# Tuning a helical minibinder against primosomal replication protein N

The starting design is an 88-residue helical minibinder, modelled against primosomal replication protein N from Pseudomonadota.

Target sequence: MNCITLSGKLVERKALRYTPAGVAVSEGWLQHSSSQIESGVERLVEVEIAVVALGENARWLQAAPLGGAVKLTGFLAAKSRNSKAPVLHVNTLEFLEGNENGSILQEEG

Starting binder: GIERVLRIIYEMEENSYAQYEELLDAIEELDVSEEVKERILAAFNAINKEAHDRIVEPGGFSPEEIRRLYRENRRRLAEALRRILAEQ

Predicted complex (target, then binder):
């Protein structure tokens, strides 16, 4: 099983590339932040991960607004045979409403 | 060097993203100026975009036709690489 679901903000997107087979490639970076319970202790989690979308999914990633909240599903793979850096290969992308409103709804206590 | 880049081009399987990234890494490792590397990468992307526009975007090719067109594209990449490096 290699199935990842991750939400975050698309903070960077590279110009389209094409493989030798003519497959479109869209690349970017997803910035994730959440609160998690680990061994009974709450901790804040922040992570940035490279994302890649091929073919028709590349069109969806290119359409996503930068800084906008998205929910991705996909799988992890190494960047290349010579790199262990993980990349999230996108299978589905959902734009999350509300995070683009610009509202300041949180109060610092 | 150039030998490694050519080997990757000719051994690359159709639709293998990982091998494509390996190709890009091999180009970055060439003993030439950054301007030459950028020229190679731009030529490769233009060739690959043409394949996208001719083959992938229209669709309708048989698996055998796609394999033949992919082999042609690999030859075009190798030829572009050799031409650019010969100008140096």
């Amino acid at each position: 099983m290699n199935c990842i679901t991750l939400s975050g903000k698309l903070v960077e997107r590279k110009a389209l590339r094409y493989t030798p087979a003519g497959v479109a490639v869209s690349e970017g970076w997803l910035q994730h932040s959440s609160s998690q319970i680990e061994s009974g202790v709450e901790r804040l989690v922040e992570v940035e991960i490279a994302v890649v979308a091929l073919g028709e999914n590349a069109r969806w990633l290119q359409a996503a607004p930068l800084g906008g909240a998205v929910k991705l599903t996909g799988f992890l793979a190494a960047k290349s045979r010579n790199s262990k850096a993980p990349v999230l290969h996108v299978n589905t992308l959902e734009f999350l409403e509300g995070n683009e409103n610009g509202s300041i709804l949180q109060e610092e206590g | 060097g150039i030998e490694r880049v050519l080997r990757i081009i000719y051994e690359m399987e159709e639709n293998s993203y990982a091998q494509y990234e390996e190709l890009l890494d091999a180009i970055e490792e060439l003993d030439v100026s950054e301007e030459v590397k950028e020229r190679i990468l731009a030529a490769f992307n233009a060739i690959n975009k043409e394949a996208h526009d001719r083959i992938v975007e229209p669709g309708g090719f048989s698996p055998e036709e796609i394999r033949r067109l992919y082999r042609e594209n690999r030859r075009r990449l190798a030829e572009a690489l050799r031409r650019i490096l010969a100008e140096q």

The binder's second helix lies against the target's strands, with its Tyr17 resting on target Val25, Val52, Leu54 and His89. Its third and fourth helices, helped by a loop, gather around the target's strand and turn from Tyr18 to Gly22.

All structures and outcomes here come from computer prediction, and none is measured. Each candidate is built on the best design so far and compared with it. Mutations always refer to the binder.

## 1. What does arginine do at position 21?

The first mutation is p.Glu21Arg, in the second helix, where the glutamate sits near the like-charged Glu27 of the target. Predicted affinity increases, and this becomes the best design so far. Arg21 forms a salt bridge with target Glu27 and lies against target Lys79. Turning repulsion into attraction probably outweighs being close to the target's positive Lys14 and Lys79.

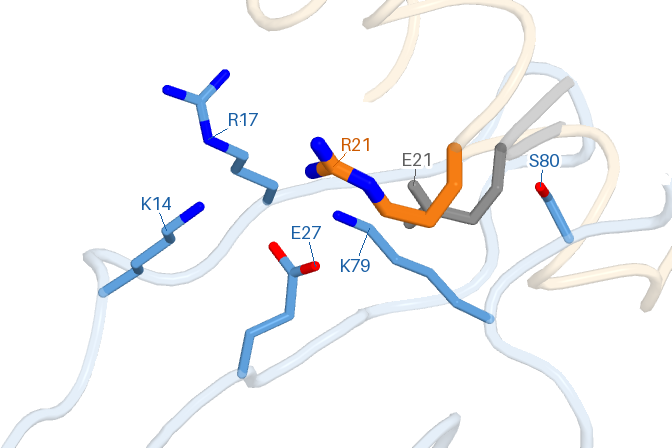
The p.Glu21Arg site, with the old side chain in gray, the new one in orange, and target Lys14, Glu27 and Lys79 in blue. In every panel, a dashed line is a polar contact in that particular model; the discussion ignores those that don't recur across predictions.

## 2. How do phenylalanine at 52 and alanine at 77 fare?

This candidate combines p.His52Phe and p.Leu77Ala. His52, in the third helix, touches target Tyr18 and Gly22 and hydrogen-bonds to the Gly22 backbone, while Leu77, in the fourth, rests on target Pro20. The modelled interaction gets much weaker. Phe52 keeps the packing and reaches target Ala24 but cannot make the hydrogen bond, and Ala77 falls short of the target. Either loss could be responsible.

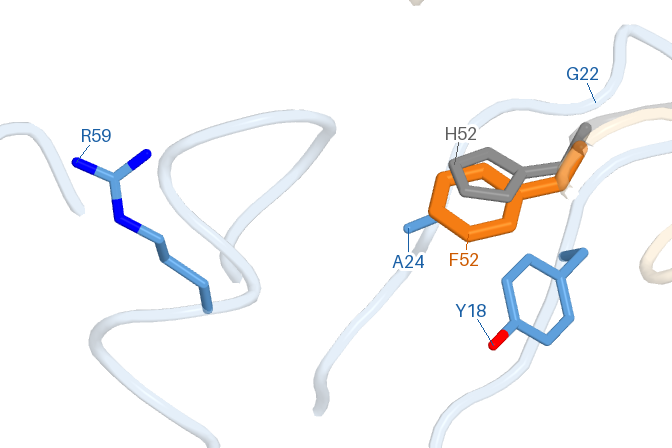
The p.His52Phe site with target Tyr18, Gly22 and Ala24.

## 3. What happens with proline at position 20?

The mutation p.Tyr20Pro replaces a second-helix ring that lies along target Tyr18, Thr19 and Pro20. It is computed to be strongly unfavorable, and no reliable bound arrangement emerges. Proline removes a broad packing surface and lacks the backbone NH that a helix uses for hydrogen bonding, so it may disturb both the contact and the helix.

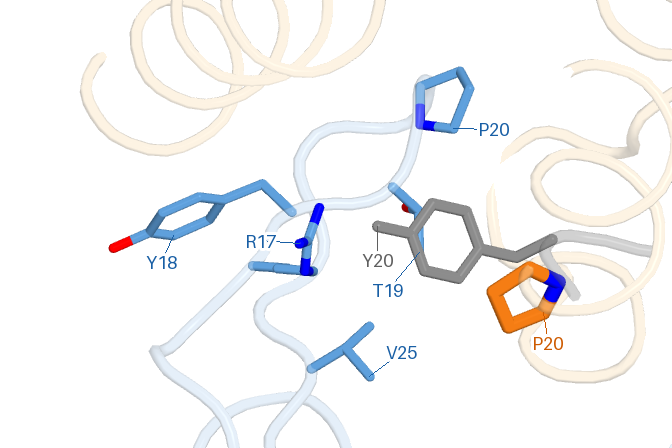
The p.Tyr20Pro variant laid onto the earlier design's pose, with target Tyr18, Thr19 and Pro20.

## 4. Can tyrosine stand in for His52?

Here p.His52Tyr alone changes the residue that meets target Tyr18 and bonds to the backbone of target Gly22. The candidate ranks lower. Tyr52 still touches both residues, but the hydrogen bond is gone, as it is with phenylalanine. Histidine's compact ring seems to put a polar atom where these larger rings cannot.

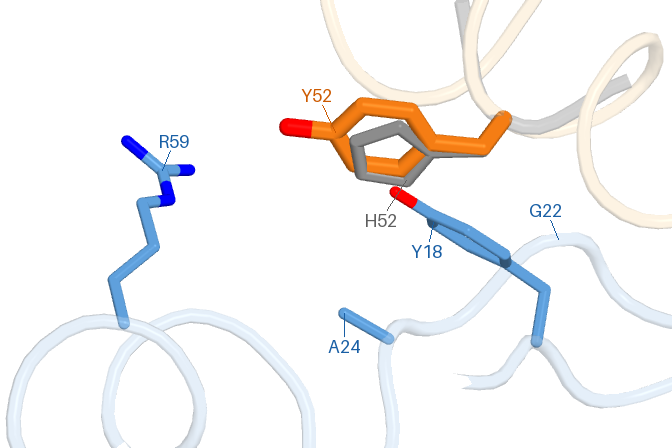
The p.His52Tyr site with target Tyr18 and Gly22.

## 5. What about methionine at 18 and histidine at 70?

Next come p.Ala18Met and p.Tyr70His. Ala18, in the second helix, touches target Ser80, and Tyr70, in the fourth, covers target Pro20 and Ala21. Predicted affinity is essentially unchanged, so the best design so far stays. Met18 finds no lasting contact and His70 keeps only target Ala21. Gains elsewhere, including a hydrogen bond from binder Asp25 to target Ser80, may compensate.

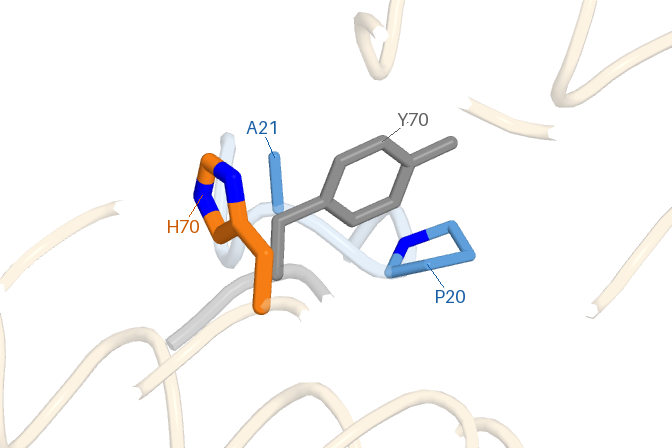
The p.Tyr70His site with target Pro20 and Ala21.

## 6. What do tyrosine at 12 and phenylalanine at 70 do together?

The pair is p.Met12Tyr and p.Tyr70Phe. Met12 reaches from a binder loop to target Pro20, while Tyr70 sits on target Pro20 and Ala21. The modelled interaction gets stronger, and both mutations are carried forward alongside Arg21.

Tyr12 spreads across target Thr19, Pro20 and Ala21, and Phe70 retains its predecessor's contacts. Binder Asn48 also gains a hydrogen bond to the backbone of target Thr19. Fuller coverage of the turn is a plausible reason, though the two mutations cannot be credited separately.

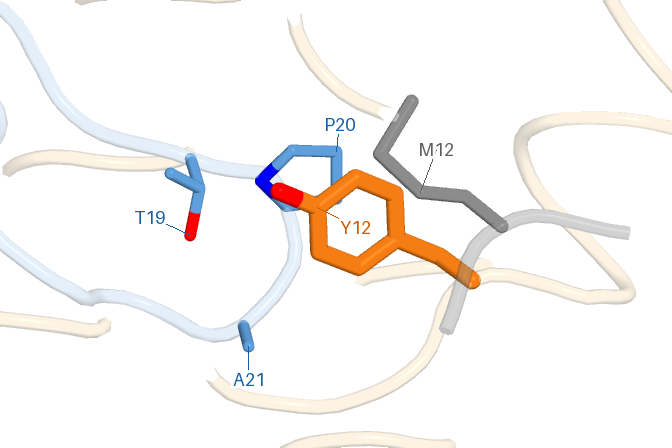
The p.Met12Tyr site with target Thr19, Pro20 and Ala21.

## 7. How does leucine compare at position 12?

With p.Tyr12Leu, a branched side chain replaces the ring spanning target Thr19, Pro20 and Ala21. Predicted affinity decreases. Leu12 touches only target Pro20, and binder Tyr17 loses contact with target Glu27 and Val87. The cost may lie partly in how the rest of the binder settles, beyond the local loss of packing.

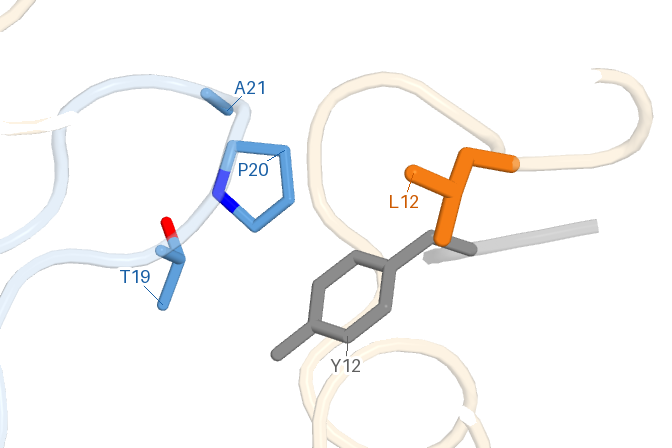
The p.Tyr12Leu site with target Thr19, Pro20 and Ala21.

## 8. What follows from methionine at 14 and tryptophan at 49?

This candidate carries p.Glu14Met and p.Lys49Trp. Glu14, in a loop, only grazes target Ala21, while Lys49, in the third helix, lies against target Tyr18. It ranks far lower, and its placement on the target is too uncertain to read contacts from. A bulky tryptophan might crowd target Tyr18, but the methionine could also contribute.

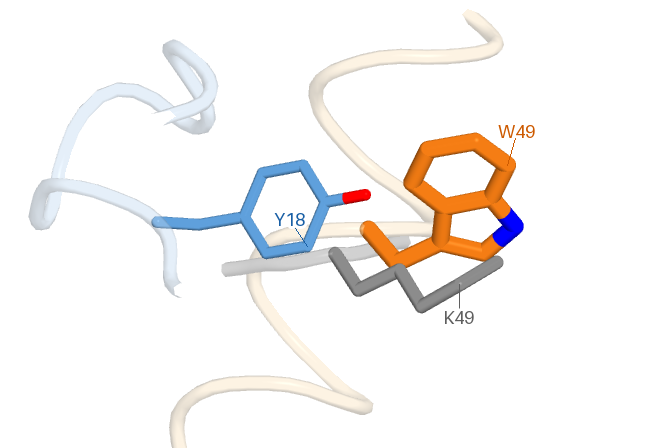
The p.Lys49Trp site with target Tyr18.

## 9. How do tyrosine at 22 and glycine at 41 play out?

The mutations are p.Glu22Tyr and p.Leu41Gly. Glu22, in the second helix, hydrogen-bonds to the backbone of target Arg81, whereas Leu41, in the third, has no regular contact with the target. The pair is computed to be unfavorable. Neither new residue holds on to the target. The missing hydrogen bond is a possible cause, although an indirect effect of glycine cannot be excluded.

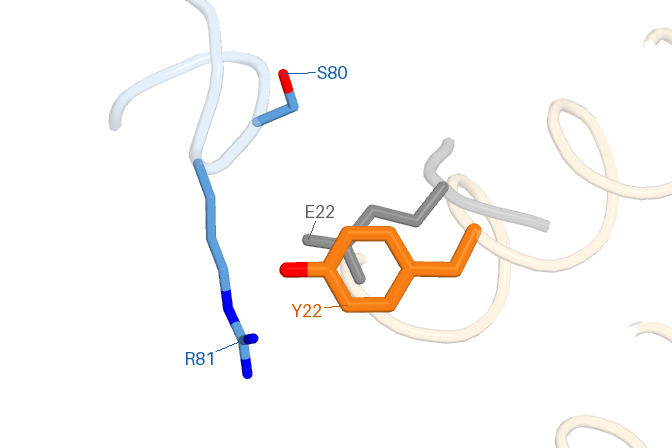
The p.Glu22Tyr site with target Ser80 and Arg81.

## 10. What if position 21 returns to glutamate?

The mutation p.Arg21Glu exchanges the side chain that pairs with target Glu27 and leans on target Lys79. Predicted affinity decreases sharply. Glu21 loses the salt bridge and merely brushes target Lys79. Although the target offers both charges here, the swap has now been made in both directions, and each points to Glu27 as the partner that matters.

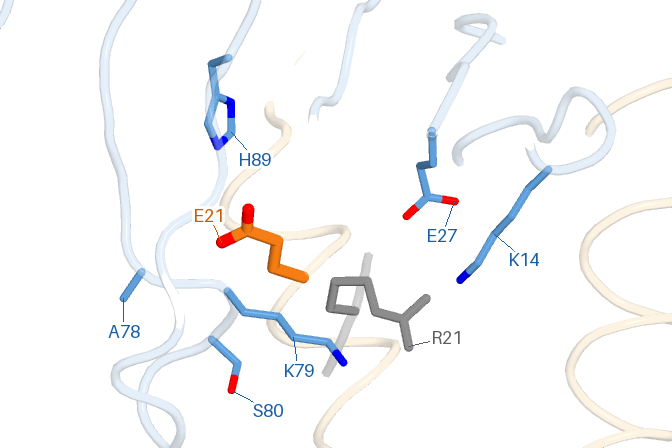
The p.Arg21Glu site with target Lys14, Glu27 and Lys79.

## 11. What does a ring do at position 51?

In the third helix, p.Ala51Phe enlarges a residue that only just reaches target Gly22. The modelled interaction gets weaker. Phe51 makes contact with target Ala21, but binder Tyr17 comes away from target Val25, Glu27 and Val87. The added bulk may shift the binder, buying a small contact at the expense of a larger patch.

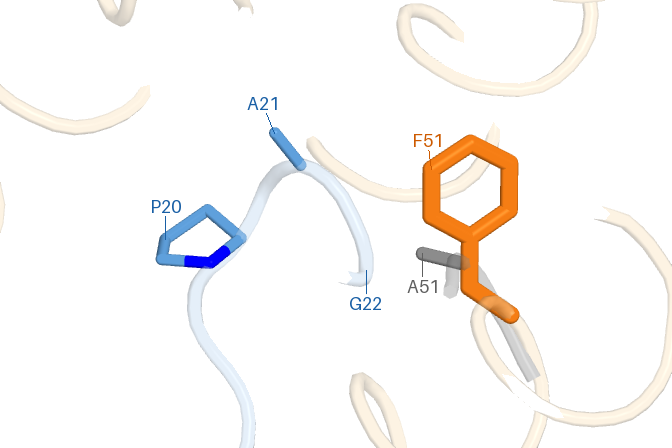
The p.Ala51Phe site with target Pro20, Ala21 and Gly22.

## 12. How do glutamine at 12 and proline at 41 compare?

Here p.Tyr12Gln changes the ring over target Thr19, Pro20 and Ala21, and p.Leu41Pro changes a helix residue with no lasting target contact. The candidate ranks about level and is not adopted. Gln12 touches only target Pro20, and Pro41 stays off the interface. The contacts do not explain why this pair is tolerated when leucine at 12, with the same reach, is not.

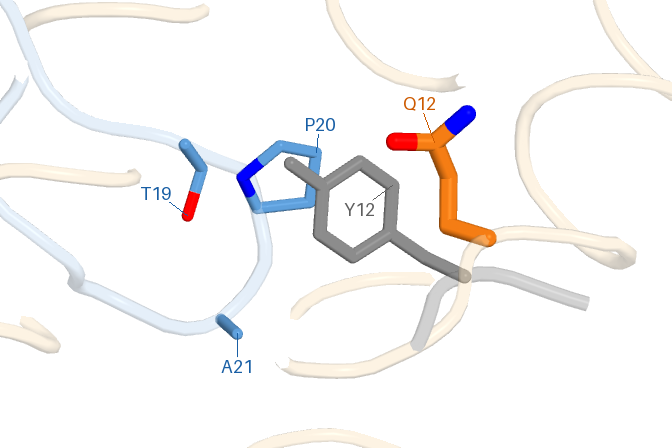
The p.Tyr12Gln site with target Thr19, Pro20 and Ala21.

## 13. Can leucine take the place of Tyr20?

The mutation p.Tyr20Leu alters a side chain that now bridges target Thr19 and Val25. This is computed to be unfavorable. Leu20 keeps target Val25 but loses Thr19, and binder Leu23 slips off target Pro20. Leucine suits a helix, which may be why it costs less than proline does, but it apparently lacks the ring's span.

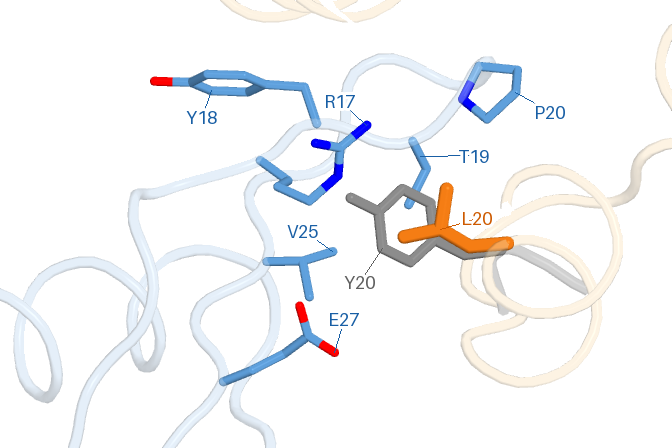
The p.Tyr20Leu site with target Thr19, Pro20 and Val25.

## 14. What about leucine at 17 and methionine at 41?

This candidate joins p.Tyr17Leu with p.Leu41Met. Tyr17 lies across target Val25, Glu27, Val52, Val87 and His89 and hydrogen-bonds to Glu27, while Leu41 has no regular target partner. The modelled interaction gets far weaker. Leu17 retains only target Val52, and Met41 makes no lasting contact. The vacated patch is the likelier cause, though the pairing leaves that unproven.

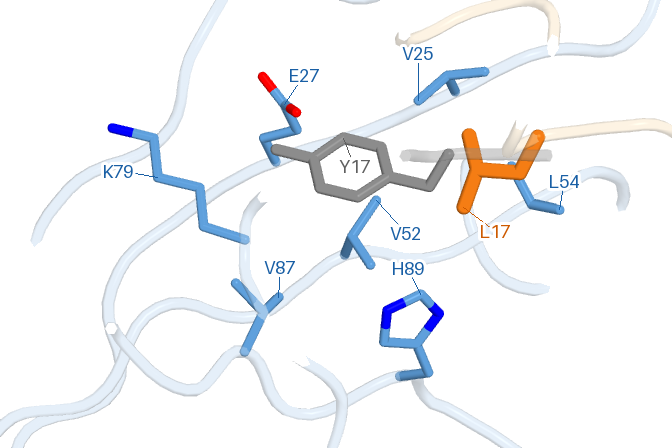
The p.Tyr17Leu site with target Val25, Glu27, Val52, Val87 and His89.

## 15. How do isoleucine at 17 and lysine at 21 fare?

Together, p.Tyr17Ile and p.Arg21Lys change both binder residues that engage target Glu27, one through a hydrogen bond and the other through a salt bridge. Predicted affinity decreases greatly. Ile17 rests on target Val25, Val52, Leu54 and His89, while Lys21 only skims Glu27. Hydrophobic packing and a positive charge both survive, which suggests that the specific polar bonds matter, without showing which matters more.

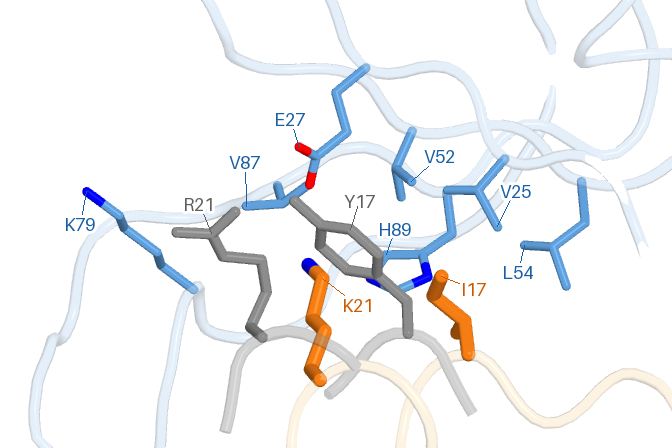
The p.Tyr17Ile and p.Arg21Lys sites with target Val25, Glu27, Val52, Lys79 and His89.

## 16. What do valine at 18 and aspartate at 45 change?

The pair is p.Ala18Val and p.Asn45Asp. Ala18 lightly touches target Lys79 and Ser80. Asn45, in the third helix, lies against target Arg17 and hydrogen-bonds to the backbone of target Tyr18. The candidate ranks lower. Both new residues make only glancing contacts, and the hydrogen bond disappears. Aspartate lacks asparagine's amide donor, which could explain this, although valine may share the cost.

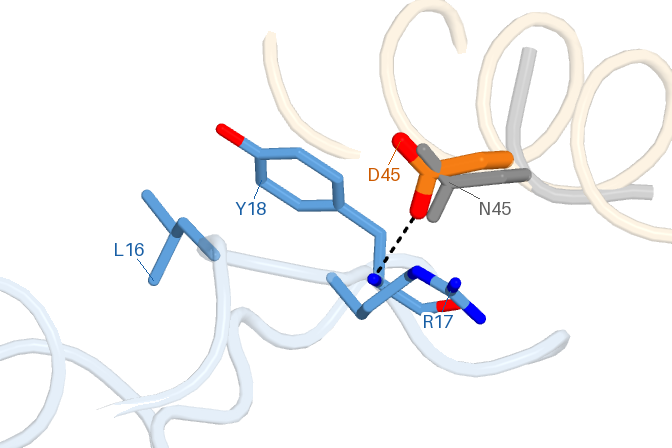
The p.Asn45Asp site with target Leu16, Arg17 and Tyr18.

## 17. What happens with methionine at 12 and leucine at 22?

Here p.Tyr12Met restores the original residue in place of the ring on target Thr19, Pro20 and Ala21, while p.Glu22Leu replaces the partner of the target's Arg81 backbone. The modelled interaction weakens. Met12 reaches only target Pro20, and Leu22 grazes Arg81 without bonding to it. Either may contribute, and binder Tyr17 again loses target Glu27 and Val87.

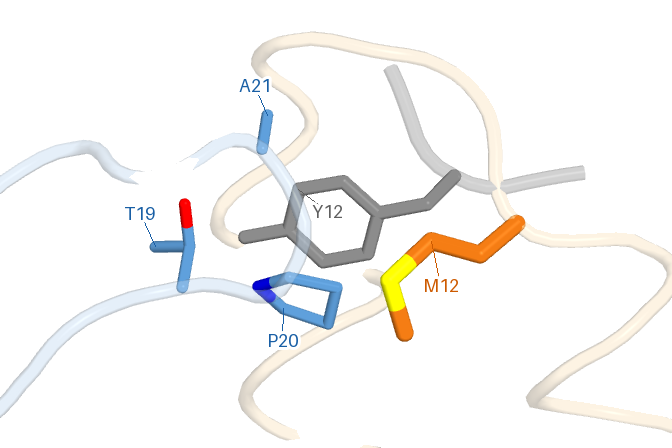
The p.Tyr12Met site with target Thr19, Pro20 and Ala21.

## 18. How does tryptophan sit at position 12?

The mutation p.Tyr12Trp puts a larger aromatic group where tyrosine covers target Thr19, Pro20 and Ala21. Predicted affinity decreases. Trp12 keeps target Thr19 and Pro20 but misses Ala21. Since the glutamine candidate holds level with even less contact, coverage alone cannot explain this, and the larger ring may simply fit less well.

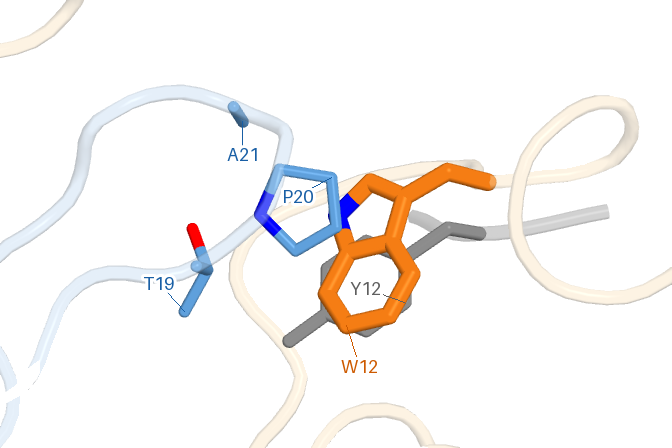
The p.Tyr12Trp site with target Thr19, Pro20 and Ala21.

## 19. What do aspartates do at positions 14 and 17?

This candidate combines p.Glu14Asp and p.Tyr17Asp. Glu14 just reaches target Ala21, while Tyr17 covers the target's strands and bonds to its Glu27. The pair is computed to be highly unfavorable. Asp14 remains marginal, and Asp17 touches only target Leu54 and His89. A short, negative side chain probably suits neither the target's valines nor its Glu27, though this effect is not isolated.

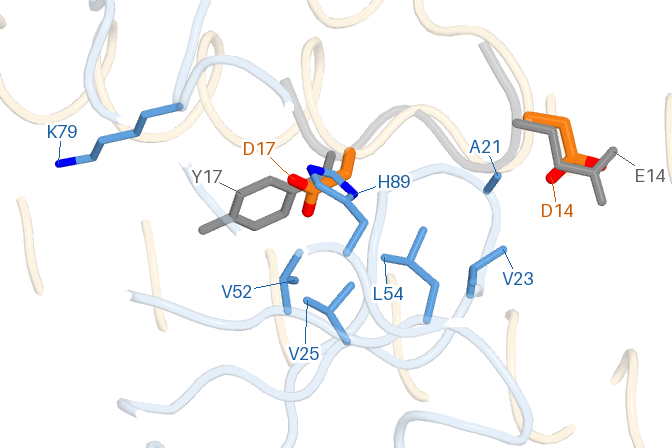
The p.Tyr17Asp and p.Glu14Asp sites with target Ala21, Val25, Val52, Leu54 and His89.

## What does this target want from a binder?

The best design overall is candidate 6, carrying p.Met12Tyr, p.Glu21Arg and p.Tyr70Phe. It ranks far higher than the starting design, and its interface is predicted with confidence.

Final binder: GIERVLRIIYEYEENSYAQYRELLDAIEELDVSEEVKERILAAFNAINKEAHDRIVEPGGFSPEEIRRLFRENRRRLAEALRRILAEQ

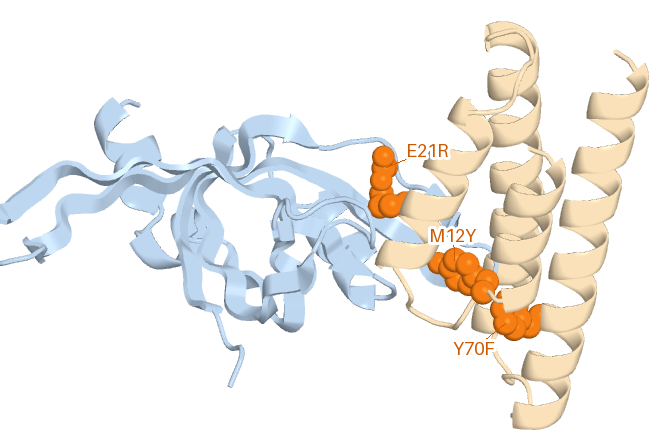
The whole final complex, with the target in pale blue, the binder in pale orange, and side chains that differ from the start as orange spheres.

On the target's strands, the predictions favor tyrosine at binder position 17, covering the valines and hydrogen-bonding to target Glu27, and arginine at 21, forming a salt bridge to that same glutamate. They also prefer a ring at binder position 20 that spans target Thr19 and Val25.

Around the target's Pro20 turn, the favored design uses a lining of binder Tyr12, Leu23, Phe70 and Leu77. Tyrosine outranks leucine and tryptophan at 12, although a glutamine-containing pair ties with it. Polar side chains address the exposed target backbone: binder His52 bonds to Gly22, Asn45 to Tyr18, Asn48 to Tyr18 and Thr19, Asn73 to Pro20, and Glu22 to Arg81. Among these, only His52 is tested alone, and Asn48 and Asn73 are never varied.

The predictions disfavor a negative charge at binder position 21, proline at 20, and larger rings at 51 or 52. With less certainty, because the mutations come in pairs, they also argue against smaller side chains at 17 or 77, tryptophan at 49, and giving up the backbone hydrogen bonds made by positions 22 and 45.